Client: The target is a Clp protease N-terminal domain-containing protein from Betaproteobacteria.

Target sequence: MSVSLKSLIERLTPAARQALEQAANRALGRTHFEVEIEHVLLALLDQQDNAAQAALLALGIPADTLGRELDAAQDSFRTGNTRNPVLSAWLPRWLEKARLLASMEHSEADISTLDLLLALWHDDALRNAVQSSSRSLAAQGRYGGAARRLSRAAPPRRRRQCIACRPPGTGRRRHGT

Starting minibinder: MFSSSKSKKIALRFDFLESRFPDNDEDSERGLLVYIPFLTFLDNGGNEEKYKNVEKFLDRFEEQYREEYGDKDFFEEE

Computed backbone of the complex, before any changes:
């Protein structure tokens, strides 16, 4: 059952949707069977707006090293698909988690590139799924640390994506958007 | 509103493919791969000259549909 996957895709920012499209192109050109998280991350790294590269820099993750790790993982995927690829089951989970993060930041949430990146650490299953493909992503430890770094690096006018970066002890759910 | 007869044809091709990939796990996921570029096509004002990837995906999904389900009459009216 593909509940809400179409609606999740509809909520992607244009940049995030372009990355998903380019991920499909990557899988198709390589005769892979599924569009995987690694395809999407590589597509995000290739984007001209550099949003993913800027976020990775703020997280202390070297984009060149990550790109090489993801390329190697991509090269290991099963090939020989004569049909169009399907979306990996990891993608709905990833998009759902990213939507939750985006919703925590403001009431009308598009799923941004930053939300996608943060979601990889927010969910243990997603984090475990990418650890085998990237030591750079695995080394970034806790969601709280990543969120704090992005909160400090985000200028006043980034789409604020750091959902978990709230001071403790305010007593209310923090959520103003 | 689509800017050309080619743009309107793209929308009809998408509607056909979407109606042929019903909601089940495998086929709905394949239909979503053409839906993604179709949304980008719409964001560009339904203008295939500003965004050409939608036709590439339509071509490939139509080809796969023909191979799996036979007949090449994708564009016949219901």
């Amino acid at each position: 059952m593909s509940v809400s996957l179409k609606s999740l895709i509809e909520r992607l920012t244009p940049a995030a949707r372009q990355a998903l499209e380019q991920a499909a192109n990557r899988a198709l050109g390589r005769t892979h069977f599924e569009v995987e998280i690694e395809h999407v991350l590589l597509a995000l790294l290739d984007q001209q707006d550099n949003a993913a590269q800027a976020a990775l820099l703020a997280l202390g993750i070297p984009a060149d090293t990550l790109g090489r790790e993801l390329d190697a993982a991509q090269d290991s995927f099963r090939t020989g698909n004569t049909r169009n690829p399907v979306l990996s089951a990891w993608l709905p989970r990833w998009l759902e988690k990213a939507r939750l993060l985006a919703s925590m930041e403001h009431s009308e949430a598009d799923i941004s590139t930053l939300d996608l990146l943060l979601a990889l650490w927010h969910d243990d299953a997603l984090r475990n799924a990418v650890q085998s493909s990237s030591r750079s992503l695995a080394a970034q430890g806790r969601y709280g640390g990543a969120a704090r770094r992005l909160s400090r690096a985000a200028p006043p006018r980034r789409r604020r994506q750091c959902i978990a970066c709230r001071p403790p002890g305010t007593g209310r759910r923090r959520h103003g958007t | 509103m689509f800017s050309s007869s080619k743009s309107k044809k793209i929308a009809l091709r998408f509607d056909f493919l979407e109606s042929r990939f019903p909601d089940n796990d495998e086929d709905s996921e394949r239909g979503l791969l053409v839906y993604i570029p179709f949304l980008t096509f719409l964001d560009n004002g339904g203008n295939e000259e500003k965004y050409k990837n939608v036709e590439k995906f339509l071509d490939r999904f139509e080809e796969q549909y023909r191979e799996e389900y036979g007949d090449k009459d994708f564009f016949e009216e219901e």

Consultant: All structures and binding outcomes here are computed predictions, not laboratory measurements.

Client: Suppose the binder takes L39Y and E68F. Is that an upgrade?

Consultant: No, a predicted downgrade, with no reliable pose. Originally, L39 rests against target I9, E10 and R17, and E68 forms a salt bridge with target R83. Tyrosine may crowd its site, and phenylalanine has no charge.

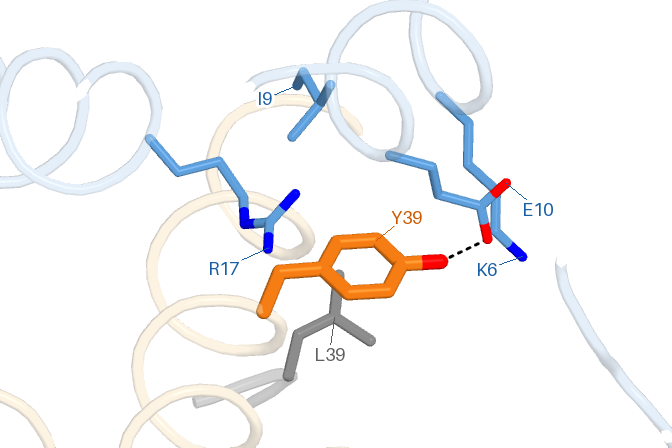
L39Y, with the old side chain gray, the new orange, and target K6, I9, E10 and R17 blue. Here and below, any dashes link polar atoms that lie close in one sampled model; the description keeps to bonds found in a majority of the models.

Client: Could E18L, S28A, Y35R and I36V cost the binder some grip?

Consultant: Yes, the predicted grip loosens, and placement is uncertain. E18L removes the charge pairing with target K6, while I36V shortens a side chain lying against target I9 and L20. No mutation is isolated.

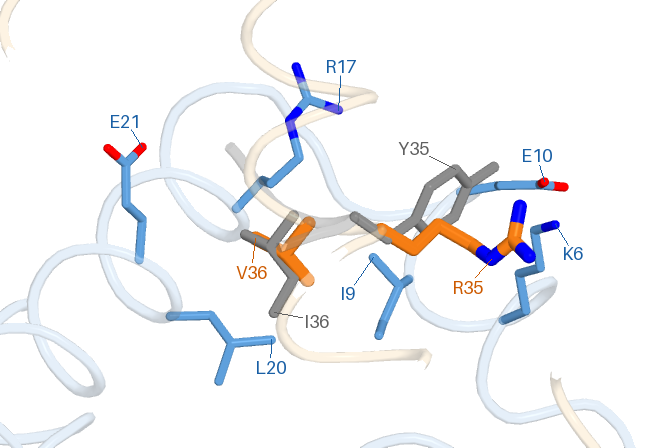
I36V and Y35R on the earlier pose, near target K6, I9, E10 and L20.

Client: What would you expect Y35D to do to binding?

Consultant: Probably weaken it. Y35 lies against target K6 and hydrogen-bonds to E10. No dependable pose is predicted, but aspartate lacks the ring and may repel E10.

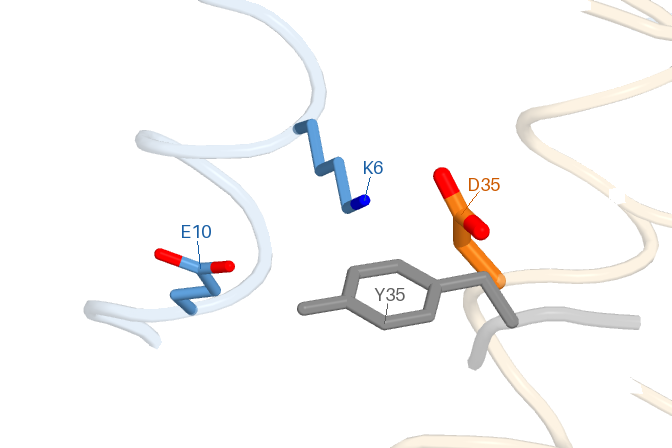
Y35D on the earlier pose, beside target K6 and E10.

Client: Is the L32D, Y35R, F57L, F61E mutant tighter or looser than the baseline, still the starting design?

Consultant: Far looser in the prediction, with its position unresolved. L32 nestles among target L5, I9 and L87, where burying a charge is probably costly, though the other mutations may contribute.

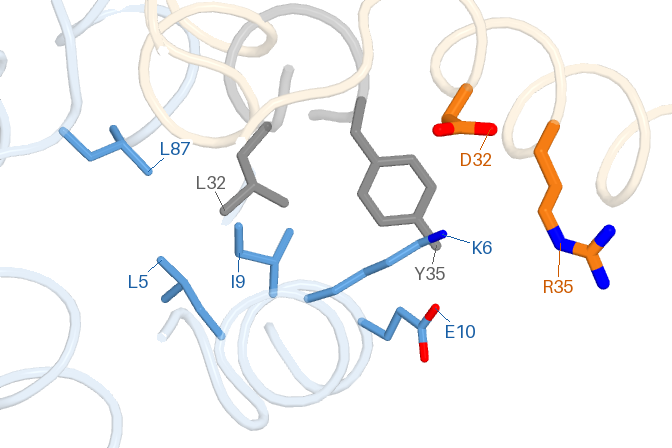
L32D and Y35R on the earlier pose, with target L5, K6, I9, E10 and L87.

Client: Is the F57Y, E68F mutant a poorer binder?

Consultant: Yes, it is predicted to be poorer. F57 lies along target E21, A24 and N25. Its added hydroxyl or the lost charge opposite target R83 could be responsible; the new contacts are uncertain.

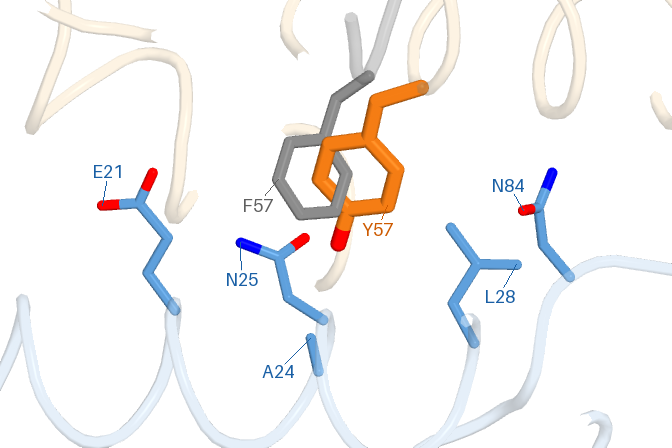
F57Y with target E21, A24, N25, L28 and N84.

Client: Would swapping in R60W and F61E be an upgrade?

Consultant: No, a computed downgrade, without a trustworthy pose. In the binder's third helix, R60 hydrogen-bonds to target N84 and F61 leans against it. Exchanging charged and aromatic character may disturb both.

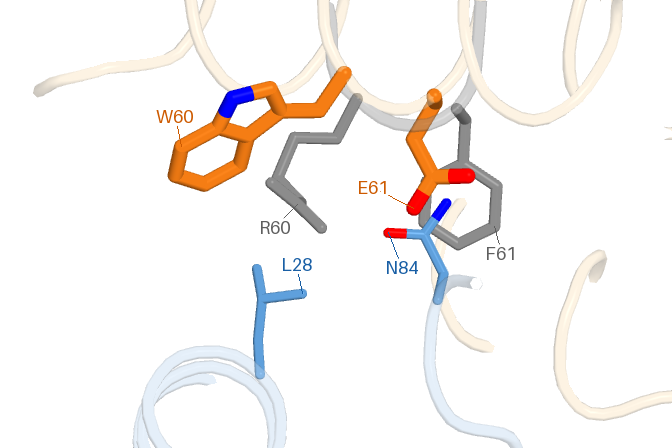
R60W and F61E on the earlier pose, near target L28 and N84.

Client: Could L32Q, P37Q, F61I and E68M cost some grip?

Consultant: Yes, the modelled grip loosens, and the pose is unclear. Plausible causes include polar glutamine facing target L5, I9 and L87, and neutral methionine facing R83.

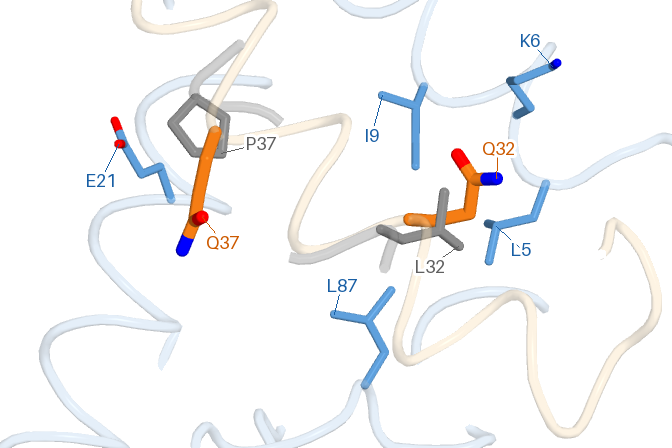
L32Q and P37Q with target L5, I9, E21 and L87.

Client: What do you expect from P22F, if anything?

Consultant: Much stronger predicted binding, so this becomes the baseline. P22, in the binder's first helix, has no lasting target contact, whereas F22 rests against target K6. Removing proline may also steady the helix. Elsewhere, binder T40 gains packing against target R17 and E21.

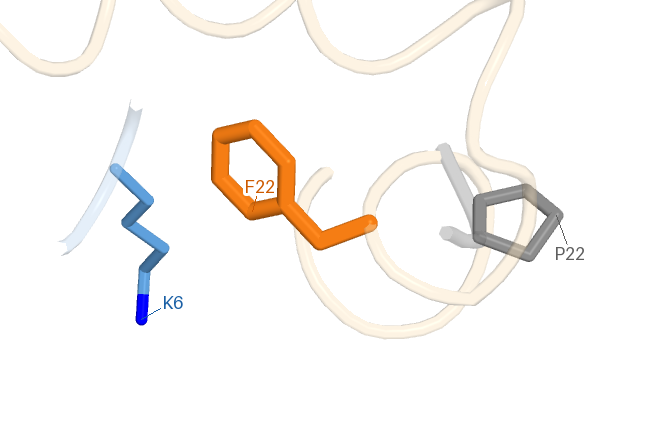
P22F beside target K6, with the old binder on the new pose.

Client: Relative to that baseline, is T40A tighter or looser?

Consultant: Neither; predicted affinity is about the same, so T40 stays. Alanine still touches target E21 but loses the hydrogen bond to it and the R17 contact, suggesting these are dispensable.

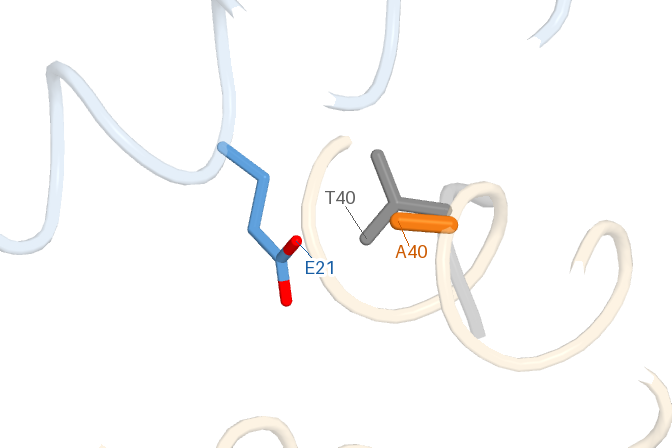
T40A beside target E21, with the old binder on the new pose.

Client: Is the R60Q, E68V mutant a poorer binder?

Consultant: Yes, poorer by prediction. Glutamine gives up arginine's contact with target L28, though it reaches the loop at T82, R83 and N84. Valine loses the salt bridge to target R83 and finds no replacement. Either loss could matter.

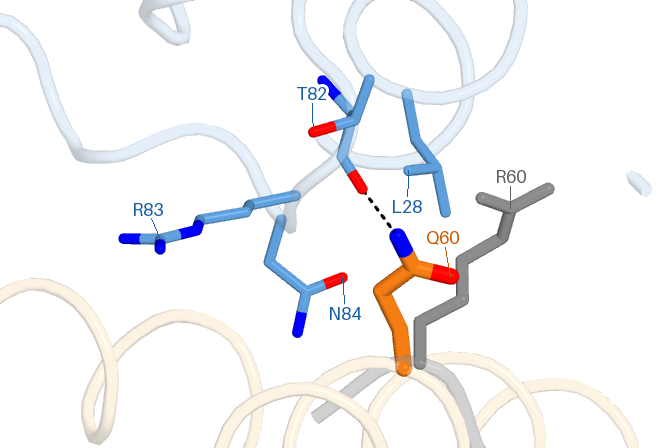
R60Q with target L28, T82, R83 and N84.

Client: Suppose L32A, I36Q, L39Y and F57L go in together. Is that an upgrade?

Consultant: No, a large predicted downgrade, with no settled pose. L32 and I36, in the binder's second helix, cover target L5, I9, L20 and L87. Shrinking one and making the other polar may strip that hydrophobic cover, though neither is isolated.

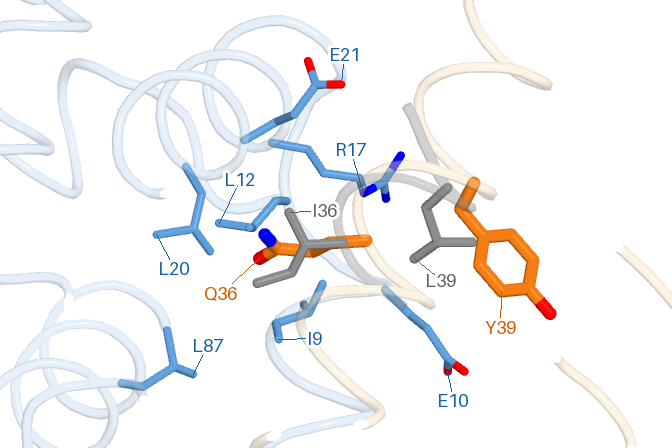
I36Q and L39Y on the earlier pose, near target I9, E10, R17, L20 and E21.

Client: Could I36L cost the binder some of its grip?

Consultant: Yes, the computed grip loosens sharply. I36 fits against target I9, L20 and E21, while the mutant cannot be placed reliably. Leucine is the same size and also hydrophobic but branches differently, so exact shape probably matters here.

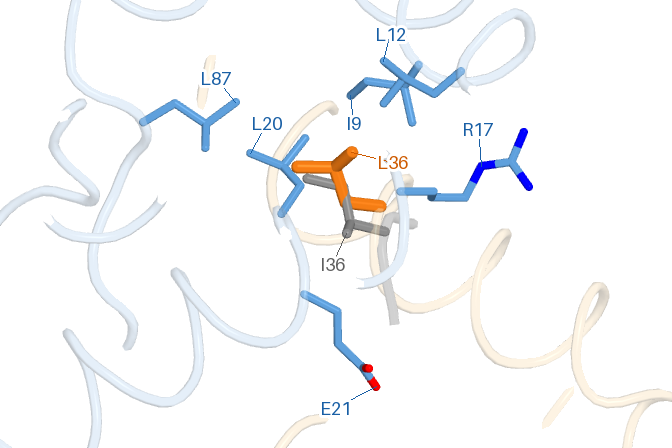
I36L on the earlier pose, among target I9, L20, E21 and L87.

Client: What would you expect K9R, P37V, K50S and N53S to do?

Consultant: Strengthen binding, according to the prediction, and all four join the baseline. V37 keeps proline's contact with target E21 and may make the second helix more regular. S53 retains hydrogen bonds to target E21 and N25, while S50 gives up a salt bridge to E21. Binder position 9 makes no lasting contact either way. Elsewhere, binder E26 gains a hydrogen bond to target S4, and Y35 reaches target I9. No single mutation can take the credit.

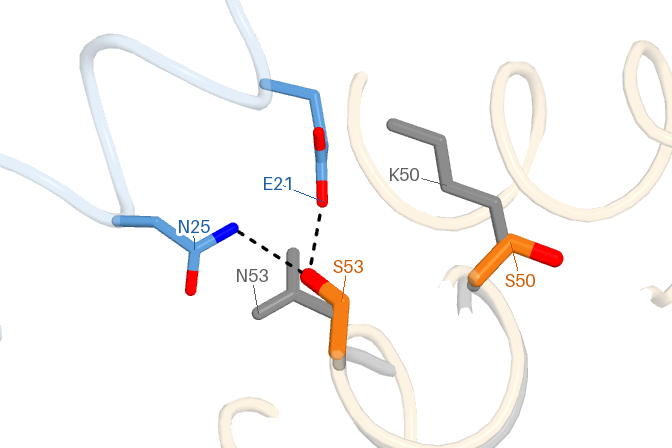
N53S and K50S near target E21 and N25, with the old binder on the new pose.

Client: Is the K8E, E29P mutant tighter or looser than that baseline?

Consultant: Tighter, as modelled, and both mutations carry forward. Binder position 8 stays out of the interface, and P29 touches target V86 just as glutamate does, so the contacts don't explain the gain. Proline may suit the beginning of the second helix, where a backbone NH is not needed for helical hydrogen bonding.

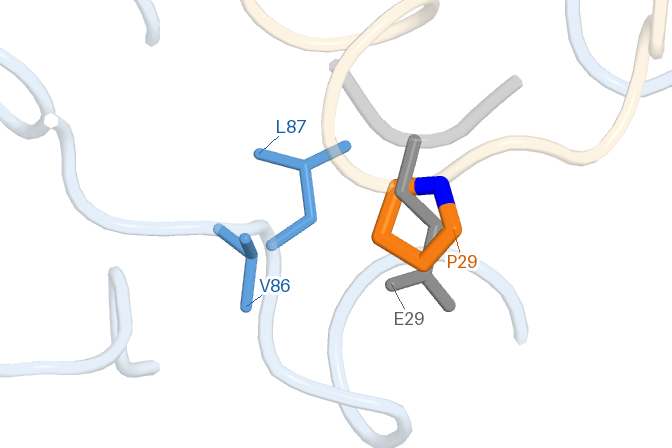
E29P with target V86 and L87.

Client: Is the P29I, R60A, F61L, E67I mutant a poorer binder?

Consultant: Yes, far poorer in the prediction, and its placement is doubtful. Alanine cannot supply R60's hydrogen bonds to target N84 and the T82 backbone, nor can isoleucine replace E67's salt bridge to target R83. The mutations facing target V86 and N84, P29I and F61L, may also contribute.

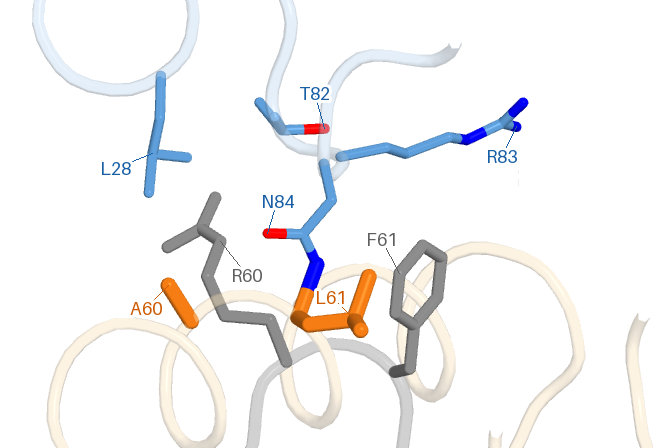
R60A and F61L with target L28, T82, R83 and N84.

Client: Would Q64S be an upgrade?

Consultant: No, a steep predicted downgrade. Q64, in the binder's third helix, lies against target R83. Serine may be too short to reach it, though without a clear pose, that one contact hardly explains so large a drop.

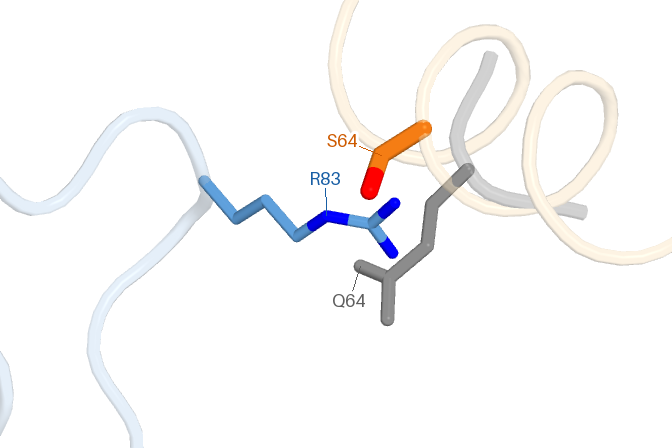
Q64S on the earlier pose, beside target R83.

Client: Could D27L, L32F, F57Y and R60N cost some grip?

Consultant: Yes, the predicted grip loosens greatly. L27, in a binder loop, still touches target L5, and Y57 adds hydrogen bonds to target N25. However, F32 loses leucine's contact with target K6, N60 no longer reaches target L28 or T82, and binder S53 and K56 lose their hydrogen bonds to N25. The new hydroxyl may simply displace existing partners, but the four effects cannot be separated.

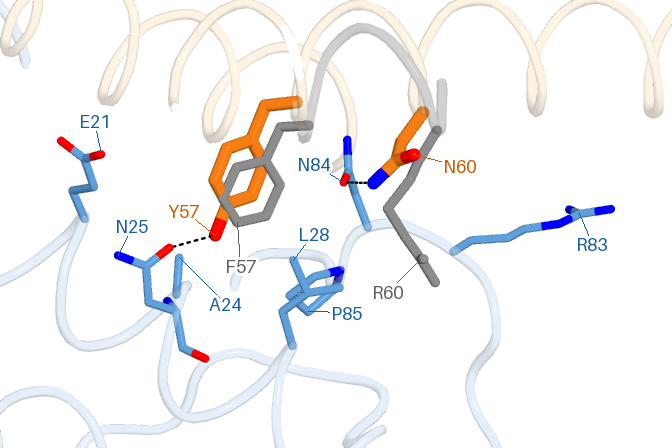
F57Y and R60N with target A24, N25, L28 and N84.

Client: Which design is best overall?

Consultant: The one carrying K8E, K9R, P22F, E29P, P37V, K50S and N53S. It is predicted to bind far better than the start, with a confidently modelled interface.

Final sequence: MFSSSKSERIALRFDFLESRFFDNDEDSPRGLLVYIVFLTFLDNGGNEESYKSVEKFLDRFEEQYREEYGDKDFFEEE

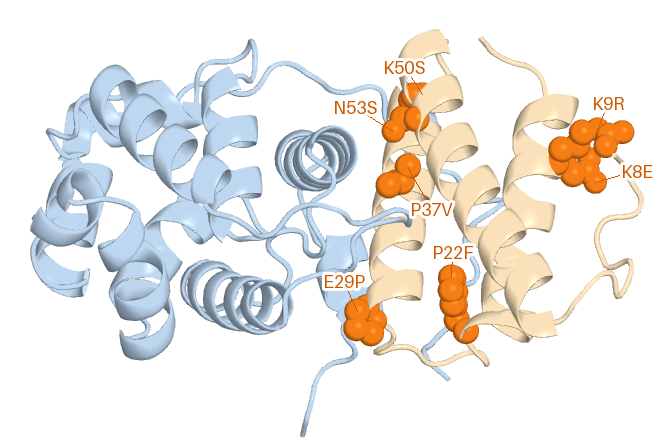
The final complex, with the target pale blue, the binder pale orange, and side chains that differ from the start as orange spheres.

Client: What does this target want from a binder?

Consultant: The predictions favor a closely fitted hydrophobic face on the second helix, with L32 and I36 covering target L5, I9, L20 and L87, and aromatic Y35 hydrogen-bonding to target E10. On the third helix, they favor F57 against target A24, N25 and L28, F61 beside target N84, and long polar or charged side chains along the target's T82 to N84 loop: R60, Q64, and the acidic E67 and E68. The evidence is clearest for Y35, I36 and Q64, each changed alone; the rest comes from combined mutations.

They also favor phenylalanine over proline at binder position 22, although its contact with target K6 does not persist in the final design, so the benefit may be structural. Binder position 40 tolerates alanine. The predictions argue against acid at binder position 35, reshaping I36 or shortening Q64 and, less certainly, against polar residues at 32 or removing the acids that face target R83.